Biochemist: The binder covers a patch of dUTP diphosphatase built from strands, loops and a little helix.

The target sequence is MMKIKVKEIRPGSLPERHGDWVDLKAGLTVKYNKGDFVMIPLGVAMRLPQGYEGHLLPRSSTFKKYGVLLVNGTGIIDNAYAGNGDEWHFPVFATRDGVIRKGERIAQFRAVPVMKSVKFSLVSDLDGPNRGGFGSTGR

The starting minibinder is SPIAEFLRNASEEERQLYASLVELQSQGLGPEEAAEEFMRLYREYKAKGVDLAELIERIMDALSQ

Co-folded model of the target and the binder:
Amino acid sequence: MMKIKVKEIRPGSLPERHGDWVDLKAGLTVKYNKGDFVMIPLGVAMRLPQGYEGHLLPRSSTFKKYGVLLVNGTGIIDNAYAGNGDEWHFPVFATRDGVIRKGERIAQFRAVPVMKSVKFSLVSDLDGPNRGGFGSTGR
Amino acid sequence: SPIAEFLRNASEEERQLYASLVELQSQGLGPEEAAEEFMRLYREYKAKGVDLAELIERIMDALSQ
Repeated sequence: MMKIKVKEIRPGSLPERHGDWVDLKAGLTVKYNKGDFVMIPLGVAMRLPQGYEGHLLPRSSTFKKYGVLLVNGTGIIDNAYAGNGDEWHFPVFATRDGVIRKGERIAQFRAVPVMKSVKFSLVSDLDGPNRGGFGSTGR
Repeated sequence: SPIAEFLRNASEEERQLYASLVELQSQGLGPEEAAEEFMRLYREYKAKGVDLAELIERIMDALSQ
């Protein structure tokens, strides 16, 4: 079992495990207008286990419900971002007017192992058949 | 594809904005830098009669089909 140390910076912000992801909540109510950029605080600071980083994404319902788009694709939370003041945030662009209320589950994350040291071995041939289907679902 | 059909029916200005969004998303920018670029594109294209927020809504709607 992985243990993650969590500091609840804003009351009611404890993360919730749902399936293979952990849901994160808006740490306070945020009103926004179409075209706004908003750094939405998630109300927690966390220390992931050594050798792990956080991958932060919207939930599948987030855009449809709130009209906000994560501005930097997948948010990478470095392992060192783990102090008492290192509150996690959800940085979004608003495509329409809206409100996100405190406690609403707007983001999700996984703790992901950082890549081990890599050494490339240059070859002229990759042994084995092609899988095919690059850019498709076929083989 | 839905996005290819969207782009065929888009104006030249809308296609230019879409290309800029793709480039922005591929740069690996931090959140503050990405926000500045989103806001710059929003202002620039709104002045040209193209609303970034509305374009994103249409792209996202097309991708959900």

What does that surface offer?

Structural biologist: The target presents hydrophobic F37, F63, L69, V71, P91 and F93, along with positively charged K34 and R96. The binder's third and fourth helices lie across them. Every structure and binding outcome here is computed, with nothing measured.

Biochemist: Is L52->M + A53->T a tighter or looser binder than the start?

Structural biologist: Tighter, as predicted, so it becomes the incumbent, the design we build on. Both fourth-helix positions keep their partners: M52 touches target F93, and T53 meets K34, F93 and T95. Threonine may fill that space better, though the changes can't be separated. Binder Q25 gains a hydrogen bond to the target's L70 backbone, while binder M39 leaves G35.

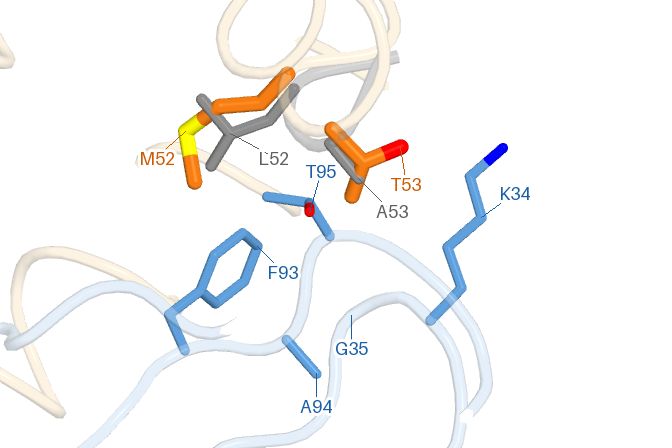
L52->M + A53->T near target K34, F93 and T95, with old side chains gray, new ones orange and target residues blue. Each close-up shows one of several predicted models, with close polar atoms joined by dashes; the text goes by what most predictions agree on, which may be fewer bonds.

Biochemist: What's the verdict on Q25->R + D61->T?

Structural biologist: Unfavourable, with far weaker predicted binding and no reliable pose. Q25, in the second helix, held the target's L70 backbone, and D61 had no steady partner. Arginine can donate hydrogen bonds too, so the contacts don't explain this.

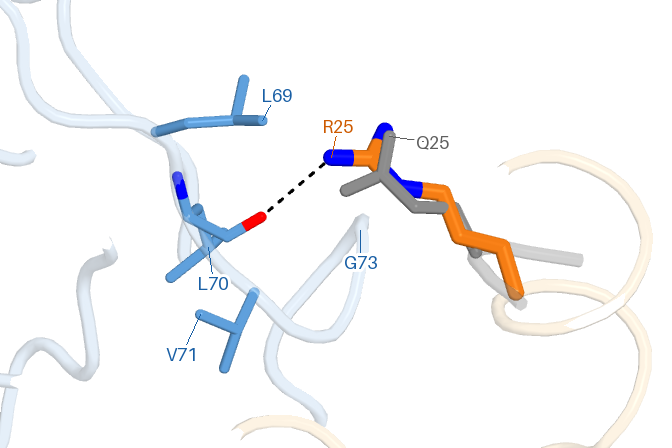
Q25->R beside target L69, L70, V71 and G73.

Biochemist: Does M39->V + E54->R + E57->D lose affinity?

Structural biologist: Yes, the predicted loss is large, and the placement is uncertain. Binder M39 lay against target F37 and F93, while E54 and E57 formed salt bridges with target K34 and R96. Charge reversal and a shorter acid could disrupt those pairings.

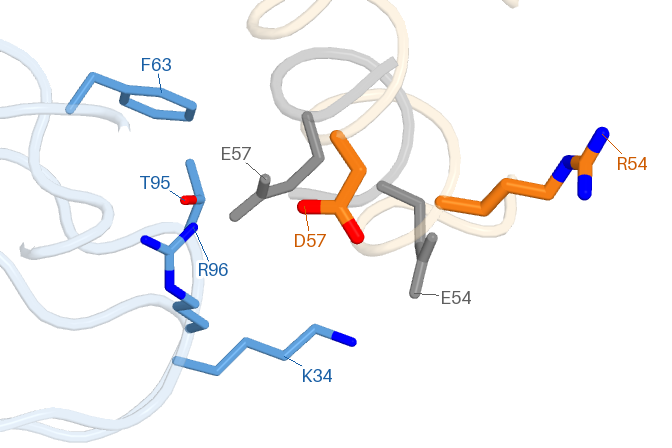
E54->R and E57->D laid onto the earlier pose, near target K34, T95 and R96.

Biochemist: Is Q25->H + P31->Y + T53->Y tighter or looser?

Structural biologist: Much looser in the prediction, with no convincing complex. Binder Q25 bonded to target L70, P31 rested on P91, and T53 nestled among K34, F93 and T95. The bulky tyrosines may not fit.

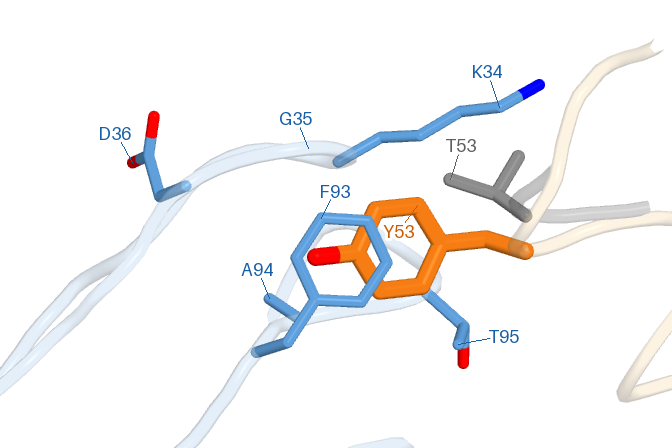
T53->Y laid onto the earlier pose, near target K34, F93 and T95.

Biochemist: How does L29->F + E57->D fare?

Structural biologist: Unfavourably: predicted binding drops sharply and the pose becomes doubtful. Binder loop residue L29 only grazed target N72, but E57 touched F63, hydrogen-bonded to T95 and paired with R96. Aspartate keeps the charge yet may lack the reach.

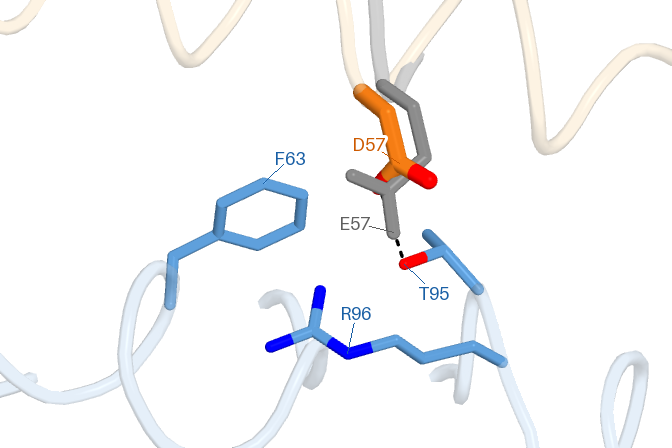
E57->D near target F63, T95 and R96.

Biochemist: Does Q25->D + E54->R + E57->T cost affinity?

Structural biologist: Yes, a great deal by prediction, and no dependable pose emerges. Aspartate's charged side chain can't donate Q25's hydrogen bond to target L70, and the acids facing K34 and R96 are gone. Any of these could matter.

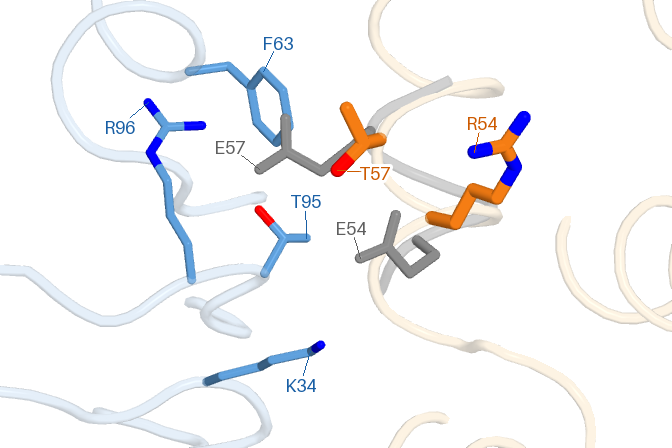
E54->R and E57->T laid onto the earlier pose, near target K34, T95 and R96.

Biochemist: Tighter or looser with F38->Q + E54->Q + M60->W?

Structural biologist: Far looser, the model says, with no settled position. Binder F38, in the third helix, covered target L69, V71 and F93, a greasy patch that probably suits glutamine poorly. The variant also removes the charge facing target K34 and adds bulk beside F63.

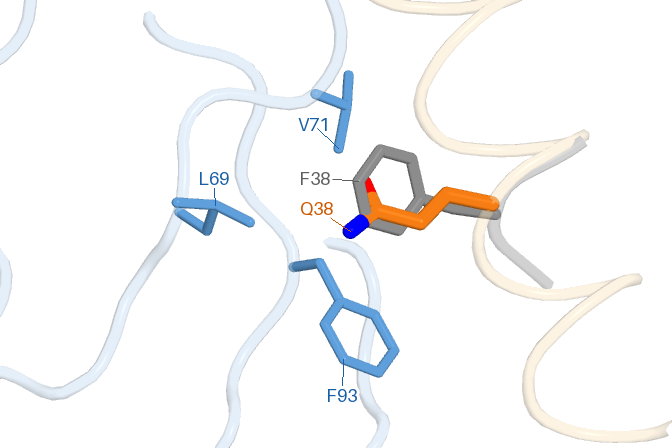
F38->Q laid onto the earlier pose, near target L69, V71 and F93.

Biochemist: What's the verdict on Q25->R + A35->I + M39->K?

Structural biologist: Favourable: predicted binding improves greatly, making this the incumbent. R25 retains the bond to the target's L70 backbone and reaches N72 and G73. In the third helix, A35 touched only target F37, whereas I35 also meets target M39 and P91. Binder K39 keeps F37 but gives up F93. Binder P31 gains target M39, and binder F38 and Y42 gain F37. Broader packing plausibly helps, though no change can claim sole credit.

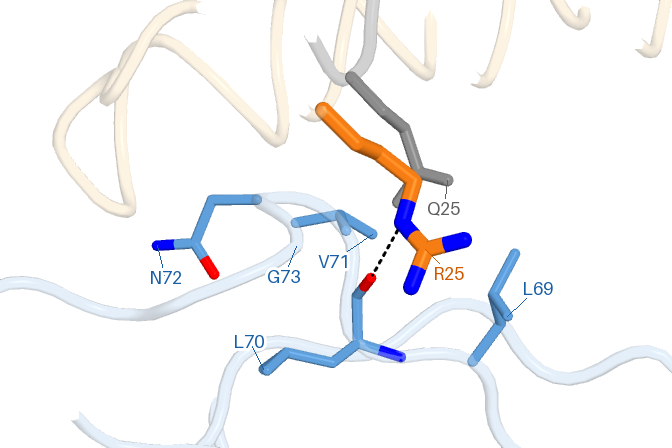
Q25->R beside target L70, N72 and G73.

Biochemist: Does F38->W + S64->G lose affinity?

Structural biologist: No, predicted affinity is about the same, and the incumbent stays. W38 keeps phenylalanine's contacts with target F37, L69, V71 and F93 and adds a hydrogen bond to the V71 backbone. Binder R25 loses N72 and I35 loses P91, perhaps offsetting that. Position 64 has no steady partner either way.

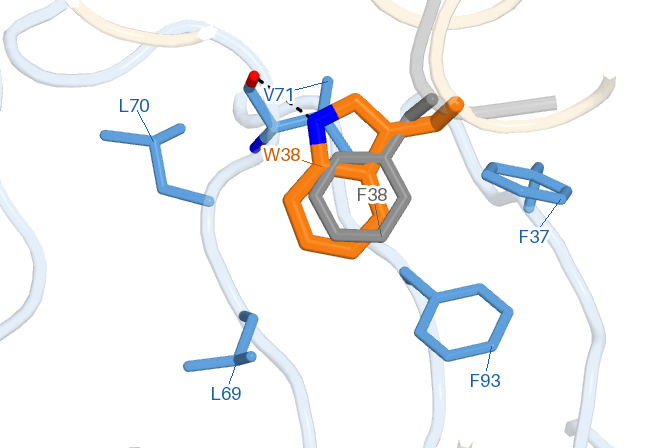
F38->W among target F37, L69, V71 and F93.

Biochemist: Is P31->M + M52->L tighter or looser?

Structural biologist: Much looser, by prediction. Binder M31 keeps proline's contacts with target M39 and P91 and adds H89, but L52 slips off F93. Binder R25 loses its L70 bond and N72 contact, and Y42 leaves target G35. Replacing rigid proline at the start of the third helix may shift the fit, although leucine could contribute.

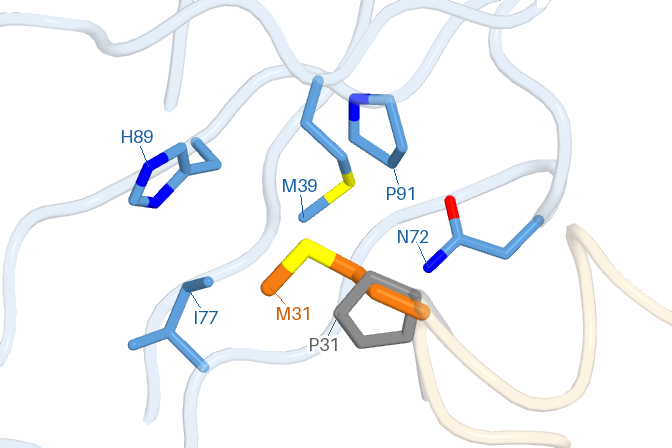
P31->M near target M39, H89 and P91.

Biochemist: What do you make of F38->K + Y42->H + D51->E?

Structural biologist: Unfavourable, with a steep predicted decline and no trustworthy pose. Lysine would put a charge on F38's hydrophobic patch, a likely penalty. Binder Y42 had covered target G35, F37 and F93, and loop residue D51 paired with K34, so those changes may matter too.

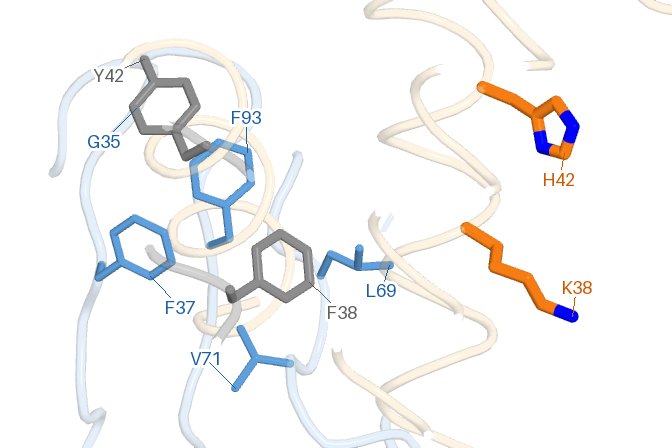
F38->K and Y42->H laid onto the earlier pose, near target G35, F37, L69, V71 and F93.

Biochemist: Does Y42->R + D61->T give up affinity?

Structural biologist: No, it gains predicted affinity and becomes the incumbent. R42 trades tyrosine's packing for a hydrogen bond to the target's G35 backbone, and T61 brushes F63, where aspartate had no steady contact. Binder L29 gains a backbone hydrogen bond to target N72. Binder I35 moves from target M39 and P91 to V71, and M52 leaves F93. The new bonds may outweigh the lost packing. R25 and T61, which fared badly together earlier, now coexist, so context seems to matter.

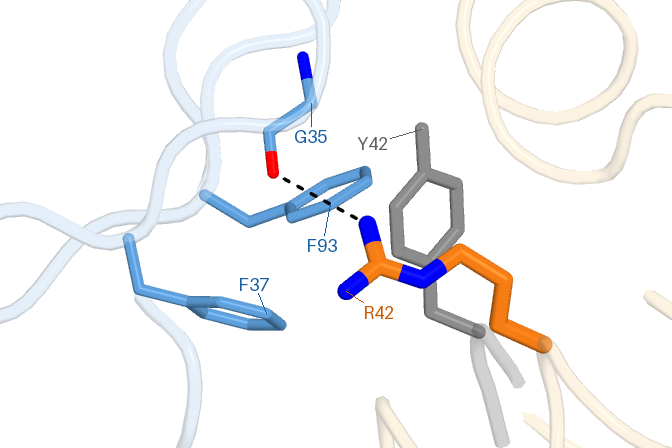
Y42->R near target G35, F37 and F93.

Biochemist: Is F38->I + R42->Q + I56->V tighter or looser?

Structural biologist: Far looser in the model, which can't place it confidently. Smaller side chains could leave gaps where F38 covered the hydrophobic patch and I56 met target F93 and T95. Glutamine may also fall short of the target's G35 backbone.

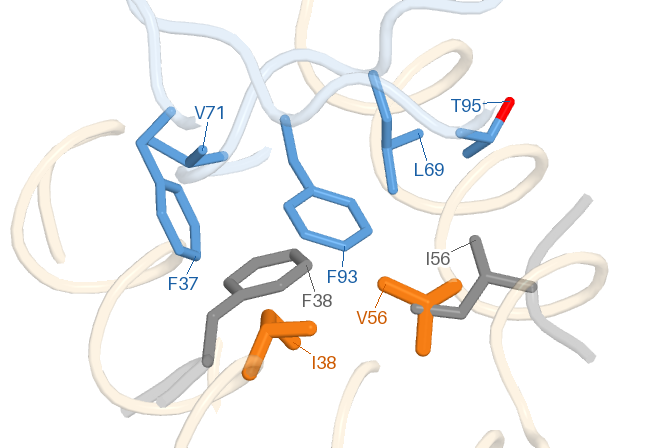
F38->I and I56->V laid onto the earlier pose, near target F37, L69, V71, F93 and T95.

Biochemist: What's the verdict on E32->H + E57->F?

Structural biologist: Unfavourable: expected binding is much weaker, and the pose is unresolved. Binder E32 had no steady partner, so suspicion falls on E57, which lay against target T95 and paired with R96. Phenylalanine can't form that salt bridge.

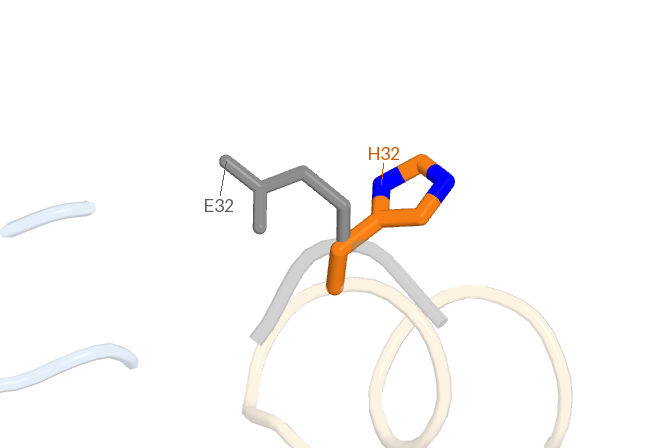
E32->H laid onto the earlier pose, with no target residue close enough to draw.

Biochemist: Does I56->V + E57->F lose affinity?

Structural biologist: Yes, heavily in the prediction, with no credible placement. Valine trims the side chain facing target F93 and T95, and the acid facing R96 is again missing. That shared change strengthens the case for E57 without isolating it.

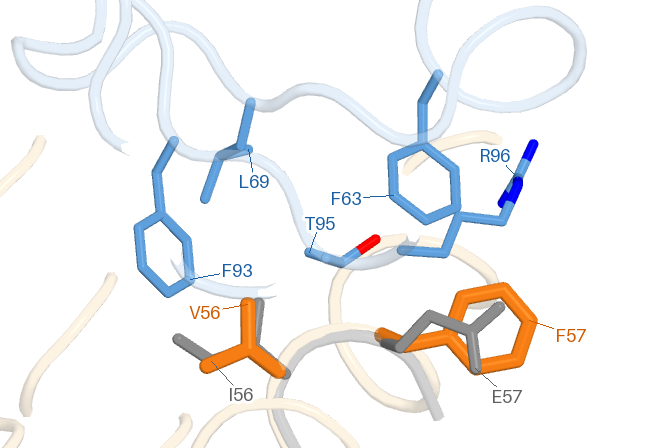
I56->V + E57->F laid onto the earlier pose, near target F93, T95 and R96.

Biochemist: Tighter or looser with P31->E + S64->D?

Structural biologist: Much looser, as computed, and the pose is uncertain. Binder P31 sat against target M39 and P91, while S64 only skimmed F63. Acids probably suit these nonpolar neighbours poorly.

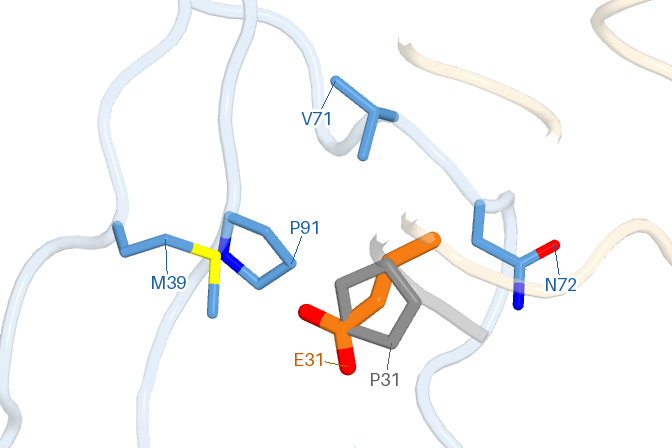
P31->E near target M39, V71, N72 and P91.

Biochemist: And the verdict on P31->R + K39->M + E57->R?

Structural biologist: Unfavourable, with far weaker predicted binding and no firm pose. Arginine replaces the compact proline against target M39 and P91, and another faces R96, where repulsion is plausible. Methionine could in principle keep K39's contact with target F37.

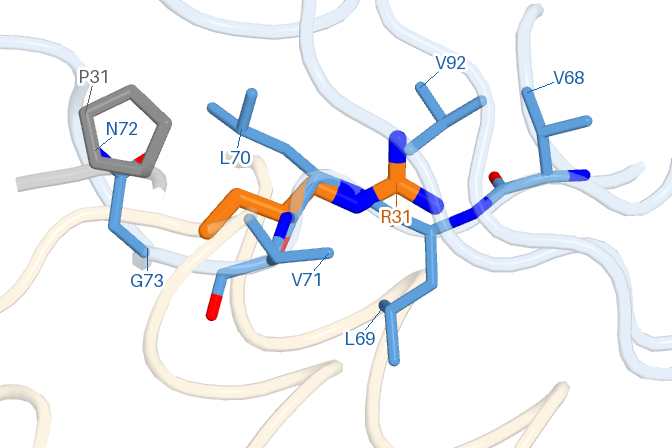
P31->R laid onto the earlier pose, near target L69, V71 and N72.

Biochemist: Which design comes out best?

Structural biologist: The one carrying Q25->R + A35->I + M39->K + Y42->R + L52->M + A53->T + D61->T. Its modelled interface is confident, and its predicted binding is far better than the start's.

Its sequence is SPIAEFLRNASEEERQLYASLVELRSQGLGPEEAIEEFKRLRREYKAKGVDMTELIERIMTALSQ

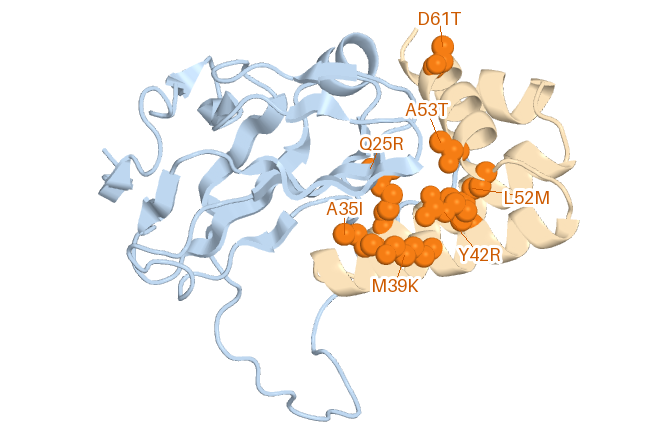
The final complex, with the target pale blue, the binder pale orange and side chains that differ from the start as orange spheres.

Biochemist: So what does this target want from a binder?

Structural biologist: The predictions favour a hydrophobic centre with an aromatic at binder position 38, phenylalanine or tryptophan, over target F37, L69, V71 and F93. Around it, binder P31 meets target M39 and P91, I35 and K39 meet F37, T53 and I56 meet F93 and T95, and M60 meets F63 and L69. At the edges, they favour long hydrogen-bond donors, R25 and R42, reaching the target's L70 and G35 backbone, and acids, D51 and E57, facing K34 and R96.

Most changes came in groups, so individual preferences remain inferences. Still, the predictions argue against replacing binder P31 or E57, putting a smaller or polar side chain at 38, shrinking I56, or crowding position 53.